Designing a nanobody against a Bacteroides DUF3788 protein

A glutamate sits in a loop of our target, a DUF3788 family protein from an unclassified Bacteroides, next to strands bearing aromatic and aliphatic side chains. The binder is a 117-residue nanobody. All structures and effects described here are computed, and real binding may differ.

Target sequence: MSENVFLSKDVNPTEELIKANLADNYAQLEEIRKFIDDTFGETLEEWKNYGEKIGWLLKKLYKKRNLFFITVCDGYFNVTFVFGDKAVDSIVDSEISPSLKTALMEARKYAEGRGLSIKVEDDIYLPDIKKLLQIKVNN

Starting binder: EVQLVESGGGLVQTGGSLRLSCTASGSISKFDSMGWYRQVPGTQYELVAGITSDGETSYEDSVKGRFTISRDNAKNTLYLQMNSLKPEDTGMYYCAGTIFPLFPDSWGQGTQVTVSS

Predicted structure:
Amino acid sequence: MSENVFLSKDVNPTEELIKANLADNYAQLEEIRKFIDDTFGETLEEWKNYGEKIGWLLKKLYKKRNLFFITVCDGYFNVTFVFGDKAVDSIVDSEISPSLKTALMEARKYAEGRGLSIKVEDDIYLPDIKKLLQIKVNN
Amino acid sequence: EVQLVESGGGLVQTGGSLRLSCTASGSISKFDSMGWYRQVPGTQYELVAGITSDGETSYEDSVKGRFTISRDNAKNTLYLQMNSLKPEDTGMYYCAGTIFPLFPDSWGQGTQVTVSS
């Protein structure tokens, strides 16, 4: 969580600030949002501050489930998924990029599952993120 | 900061049972998830059982069917019922709560479980 631009709980994230910090990569965030709207319908976004060192994370919620967390950084963002065992099995059997499968299989298992954090600094991982979203919702 | 205190560990013979408790100094409803982790000397911590705020549970393969995690929000207590204990279940068991995703923020001091042949 090293490079979150939104650290202070006194400064709520705004869309203007998100766009300013992401610059060219704001388009990637909007493509992910559009995919979610087009594919899953009604979803909610919730910002939560996890203290001074972690800062604000954006939670994307579908039917009260957290689909992922977003950390807004300077010029890029991270998408962090948490997957349970069934979802991990589905990901291993899917067309997801091998590097992401490896990262997921090597991740430590926590009470909420395994984490997979994807740095979005261009459009390379957008197809994977879209597939991961479908797997997250179906499992 | 919520403090967690484990109890219920001890020495037990193979096939026996133990019930671990983890009592919190504050509300456990603030945690997105809670879990029991164990450490065998010379190894890293590993998840034994977890429970999310919406009640979804998970278990390490080796304990599935033998261990049951539960929580009582009114008592701010997390439990681990450990049945059919085996020597390989021996270890220091830690309770942990997670507010920040994927990294437990609050840890207890641990309770020792020793399963003898």
């Amino acid at each position: 969580m090293s490079e979150n631009v939104f650290l202070s709980k006194d400064v709520n994230p705004t869309e203007e600030l998100i766009k300013a910090n992401l610059a060219d990569n704001y388009a990637q965030l909007e493509e992910i949002r559009k995919f979610i709207d087009d594919t899953f319908g009604e979803t909610l976004e919730e910002w939560k501050n996890y203290g001074e060192k972690i800062g604000w994370l954006l939670k994307k919620l579908y039917k009260k489930r957290n689909l992922f967390f977003i950390t807004v950084c300077d010029g890029y963002f991270n998408v962090t998924f948490v997957f349970g065992d069934k979802a991990v099995d589905s990901i291993v059997d899917s067309e997801i990029s091998p590097s992401l499968k490896t990262a997921l299989m090597e991740a430590r298992k926590y009470a909420e599952g395994r984490g997979l954090s994807i740095k979005v600094e261009d459009d390379i991982y957008l197809p994977d993120i879209k597939k991961l979203l479908q797997i997250k919702v179906n499992n | 900061e919520v403090q967690l205190v484990e109890s219920g560990g001890g020495l037990v013979q193979t096939g026996g049972s133990l019930r671990l408790s983890c009592t919190a100094s504050g509300s456990i409803s603030k945690f997105d998830s809670m879990g029991w982790y164990r450490q065998v000397p010379g190894t890293q911590y590993e998840l034994v059982a977890g429970i999310t705020s919406d009640g979804e549970t998970s278990y390490e393969d080796s304990v599935k069917g033998r261990f049951t995690i539960s929580r009582d929000n009114a008592k701010n207590t997390l439990y681990l019922q450990m049945n059919s204990l085996k020597p390989e279940d021996t270890g220091m068991y830690y309770c942990a709560g997670t507010i920040f995703p994927l990294f437990p923020d609050s840890w207890g001091q641990g309770t020792q479980v020793t399963v003898s042949s």

Numbering runs sequentially along each chain and follows no antibody scheme. Each round makes replacements in the template, the best design so far, and is judged against it.

Round 1. The replacements are S33V in CDR1 and L102D in CDR3. S33 hydrogen-bonds to the target's loop glutamate, E112. L102 rests against target V82, E112 and G115, and its backbone hydrogen-bonds to Y110 and E112. With both applied, binding is presumably much reduced. No reliable pose emerges, and the template stays. Valine cannot keep the serine's hydrogen bond, and aspartate may be repelled by E112.

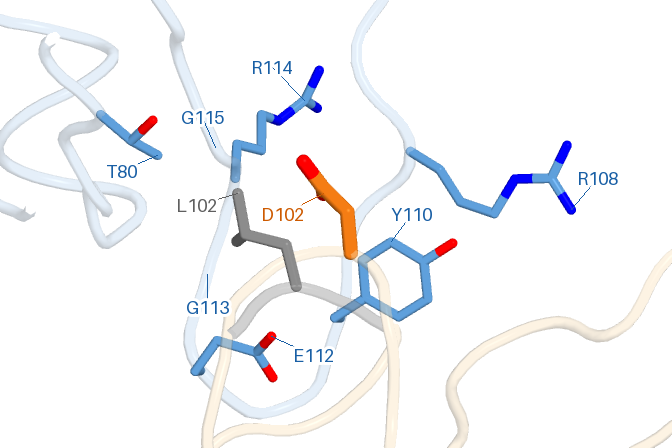
L102D near target Y110, E112 and G115, with the old side chain gray, the new one orange and target residues blue. The close-ups each come from a single predicted structure, whose polar contacts are dashed; a bond that most other predictions lack is treated as absent in the text.

Round 2. Next come G50M in CDR2 and F100V in CDR3. Binder G50 grazes target A111, while F100 lies against target Y50, I54 and L57. The predicted result is a large setback. The complex cannot be placed with confidence. Methionine may need room that glycine leaves free, though either replacement could be responsible.

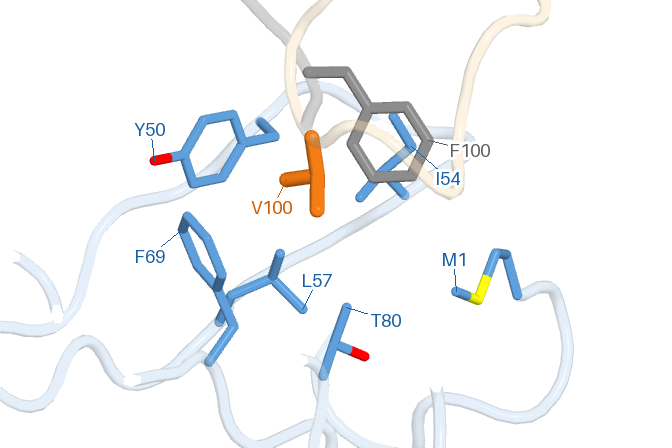
F100V beside target Y50, I54 and L57.

Round 3. T98V, F100I and F103I all alter CDR3. T98 brushes target E112, F100 covers target Y50, I54 and L57, and F103 lightly meets target Y110 and E112. Together they render the binder far less sticky in the prediction. Without a dependable pose, we have no contacts to explain why.

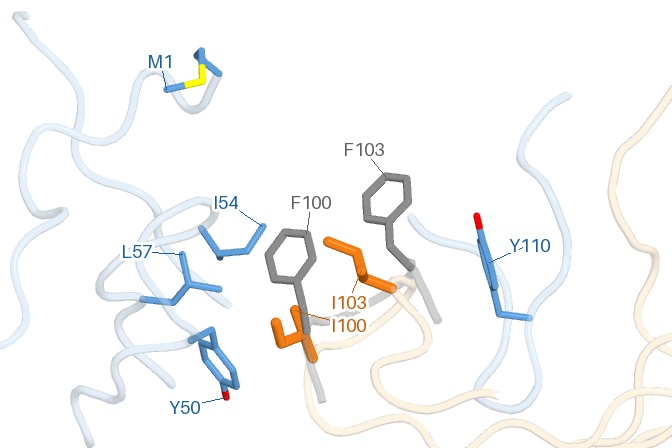
F100I and F103I with target Y50, I54, L57 and Y110.

Round 4. We pair S58R in CDR2 with F100P. S58 hydrogen-bonds to the backbone of target A111, and F100 occupies the same hydrophobic patch as before. With these applied, binding is presumably enhanced, and this design becomes the template. P100 keeps the patch, while R58 skims the target around D85 and A111. Binder T98 gains a hydrogen bond to target E112, P101 also meets E112, and F103 reaches target I54. Proline may steady CDR3, but its share cannot be separated from arginine's.

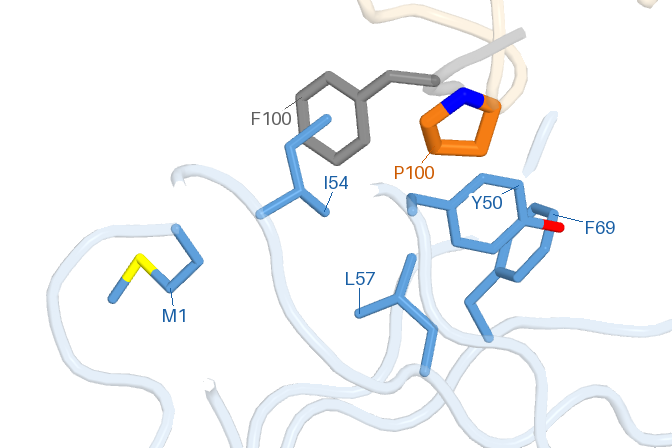
F100P beside target Y50, I54, L57 and F69.

Round 5. The replacements are G35D in CDR1 and I99L in CDR3. G35 lies just within reach of target A111, and I99 leans on target Y50. In summary, we expect a large setback. No trustworthy pose is found. Aspartate may bring size and charge into a tight space, although leucine's different shape could also matter.

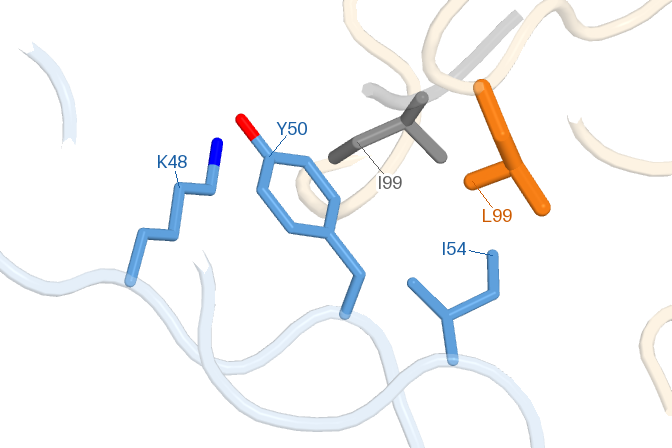
I99L near target K48, Y50 and I54.

Round 6. D32H in CDR1 accompanies L102T. D32 has no lasting target contact. L102 touches target V82, Y110, E112 and G115, with a backbone hydrogen bond to E112. The pair renders the binder less sticky in the prediction, so the template stays. H32 reaches E112, but T102 loses Y110 and the backbone bond. Binder P100 leaves target I54, and R58 approaches the like-charged target K109. These costs may outweigh the new contacts.

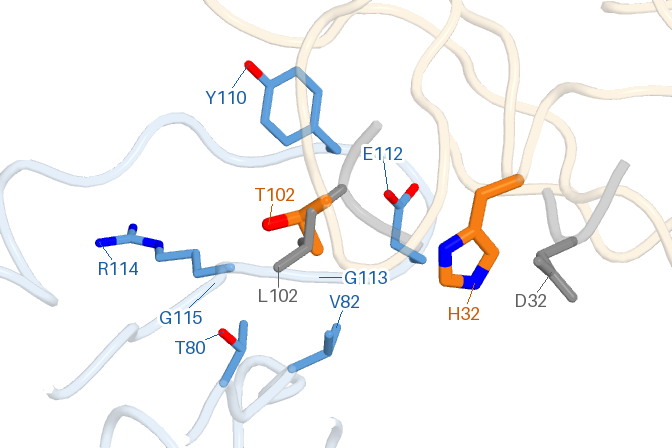
L102T and D32H around target V82, Y110, E112 and G115.

Round 7. I99W and P101Y put aromatic rings into CDR3. I99 contacts target Y50, and P101 contacts target F69 and E112. With both applied, binding is presumably greatly reduced. W99 keeps Y50, while Y101 spreads over target I54, L57, F69 and T80 but leaves E112. Broader contact need not mean better fit: losing proline may loosen the loop.

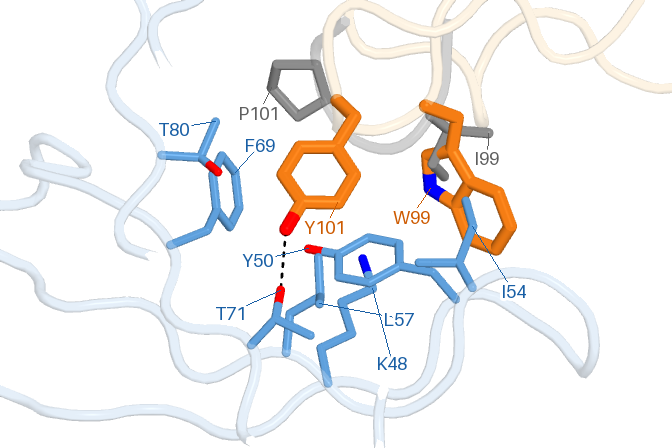
P101Y and I99W among target Y50, I54, L57, F69 and T80.

Round 8. Now we make S33H, P100Y and L102W. S33 hydrogen-bonds to target E112, P100 meets target Y50, I54 and L57, and L102 sits by target V82 and the Y110 to G115 stretch. The computed verdict is a large setback. The binder finds no convincing placement, perhaps because these larger side chains crowd the interface.

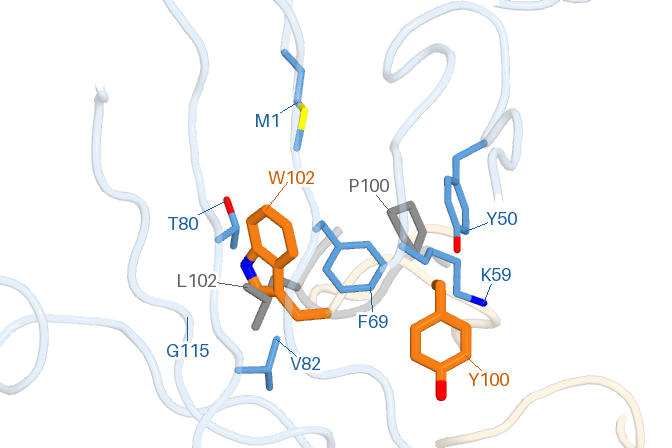
L102W and P100Y near target Y50, F69, V82 and G115.

Round 9. The replacements are P101I and F103V. P101 rests on target F69 and E112, and F103 on target I54. They are predicted to leave the binder far less sticky. The pose is uncertain, but losing proline's constraint or phenylalanine's reach could unsettle CDR3.

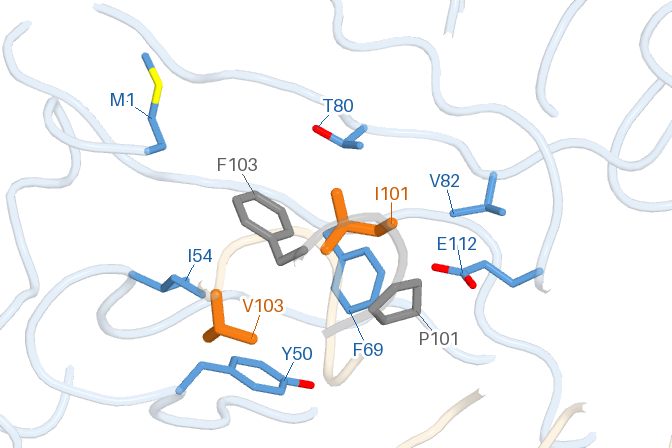
P101I and F103V near target I54, F69 and E112, with the two designs superimposed.

Round 10. T52S in CDR2 joins L102Y. Both old residues touch target E112, and L102 also meets target V82, Y110 and G115. With the pair applied, binding is presumably much weaker. The pose shifts: S52 has no steady partner, Y102 moves to target I54, and binder P100 leaves target Y50 and I54. Tyrosine probably does not fit where leucine sat.

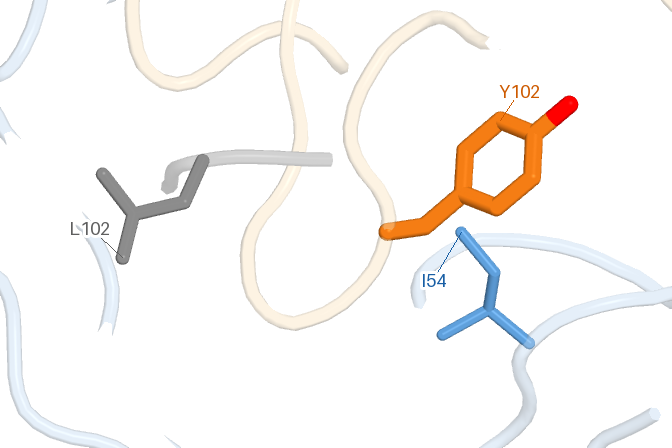
L102Y and target I54, with the two designs superimposed.

Round 11. P100Y, P101H and P104F replace the prolines of CDR3. P100 touches target Y50, I54 and L57, P101 touches target F69 and E112, and P104 touches target Y110. Overall, the prediction is a setback. Y100 adds F69 to its partners, H101 moves to target T80, and F104 keeps Y110. However, binder L102 loses its backbone bond to E112, and binder D32 comes close to that like charge. A changed loop shape may be the cause.

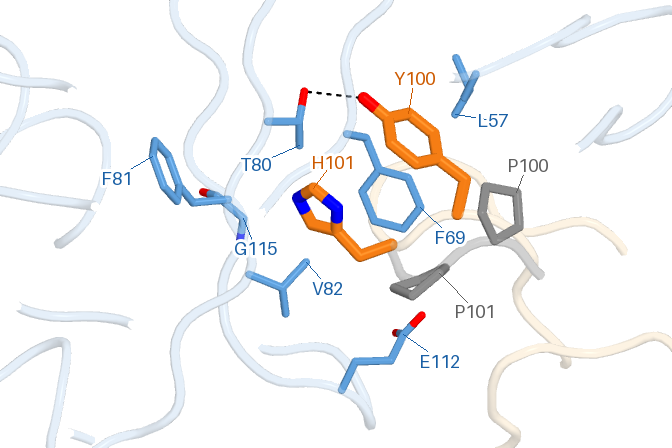
P100Y and P101H among target L57, F69, T80 and E112.

Round 12. We try S33N and I99N. S33 hydrogen-bonds to target E112, and I99 lies against target Y50. The asparagines are expected to make the binder far less sticky. No pose is well supported. A polar amide probably suits the tyrosine ring poorly, and position 33 may need serine's short reach.

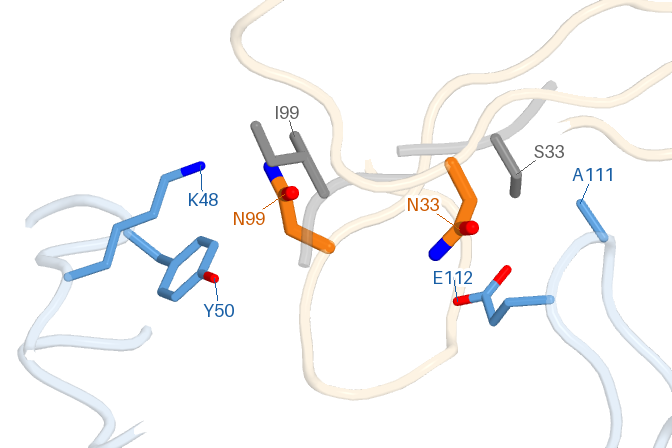
S33N and I99N near target Y50, A111 and E112.

Round 13. The replacements are D32H, T98V and, in CDR3, D105E. Neither aspartate has a steady target contact, while T98 hydrogen-bonds to target E112. With all three applied, binding is presumably enhanced, giving a new template. H32 now hydrogen-bonds to E112, V98 rests on target Y110, and E105 has no steady partner. Histidine plausibly takes over threonine's polar role while removing a negative charge near E112. D32H and T98V each appeared in a losing design earlier, so their companions seem to matter.

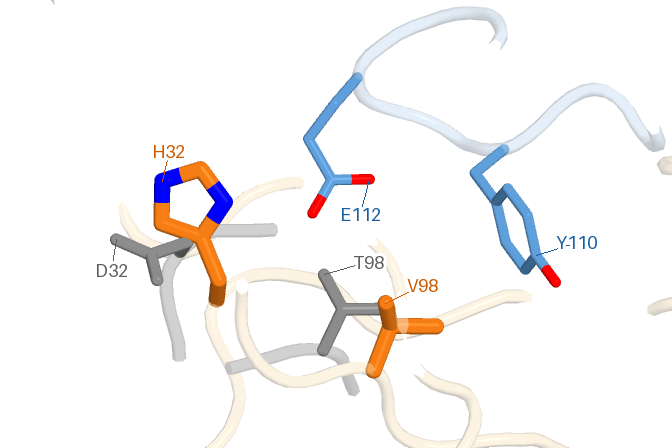
T98V and D32H beside target Y110 and E112.

Round 14. P100I is combined with L102T. In this template, P100 touches target Y50 and F69, and L102 touches target V82, Y110, E112 and R114. In summary, we predict an improvement, and both replacements are carried forward. I100 keeps proline's partners, while T102 settles against target T80, G115, L116 and S117. Binder S33 and Y37 gain hydrogen bonds to the backbone of target A111 and K109, respectively, although R58 loses its bond to A111. I100 and T102 belonged to losing designs in rounds 3 and 6, so their fit probably depends on the surrounding residues.

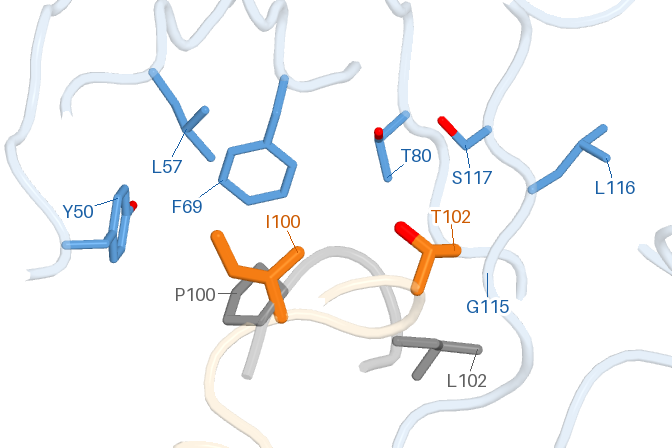
L102T and P100I near target Y50, F69, T80 and S117, with the two designs superimposed.

Round 15. We make G50L, V98F and E105T. Binder G50 grazes target A111, and V98 contacts target Y110. E105, in the current template, forms a salt bridge with target R108 and a hydrogen bond to Y110. The set renders the binder far less sticky in the prediction. No credible pose results. Threonine cannot keep the salt bridge, and the other two replacements may add too much bulk.

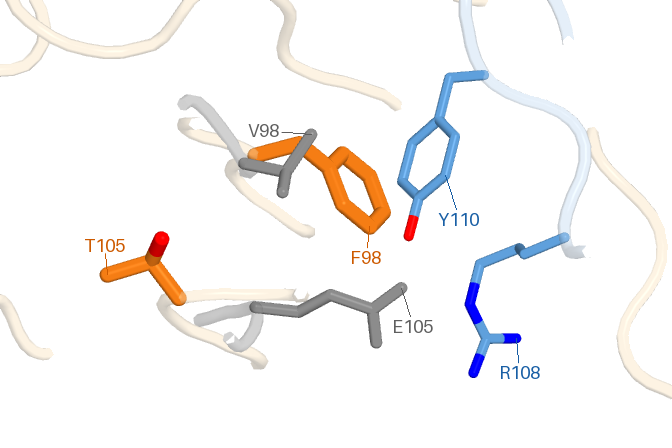
E105T and V98F by target R108 and Y110, with the two designs superimposed.

The best design is that of round 14, carrying D32H, S58R, T98V, F100I, L102T and D105E relative to the start. Its modelled interface is confident, and it is predicted to bind far better than the starting binder.

Final binder: EVQLVESGGGLVQTGGSLRLSCTASGSISKFHSMGWYRQVPGTQYELVAGITSDGETRYEDSVKGRFTISRDNAKNTLYLQMNSLKPEDTGMYYCAGVIIPTFPESWGQGTQVTVSS

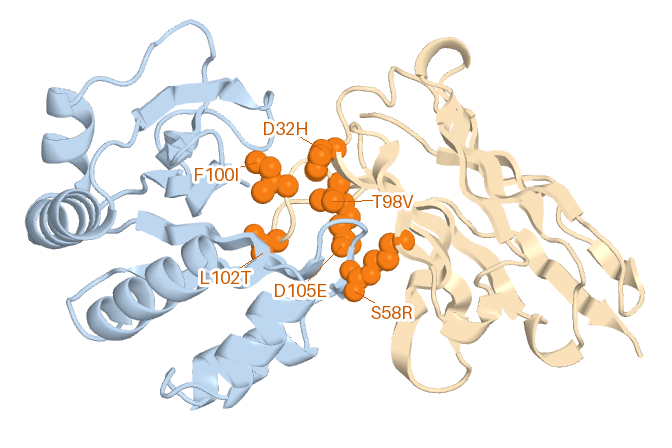
The final complex, with the target pale blue, the binder pale orange and side chains that differ from the start as orange spheres.

What does this target want? Replacements always came in groups, so preferences at single positions remain inferences. The predictions favor a hydrophobic CDR3, with I99, I100 and F103 covering target Y50, I54, L57 and F69, and V98 and P101 against target Y110. Binder position 102 appears to suit a modest, uncharged side chain.

Around target E112, the predictions favor compact polar partners, binder H32 and S33. Complementary charges complete the interface: binder R58 pairs with target D85, E105 with target R108, and E1 with target K53. Framework residues Y37, L47 and W107 support the target's R108 to Y110 strand.

The predictions argue against negative charge near target E112, aromatic rings at binder position 102, and larger residues in place of binder G35 or G50. Every design that replaces binder S33, I99, P101 or F103 also fares worse, so the predictions favor keeping them.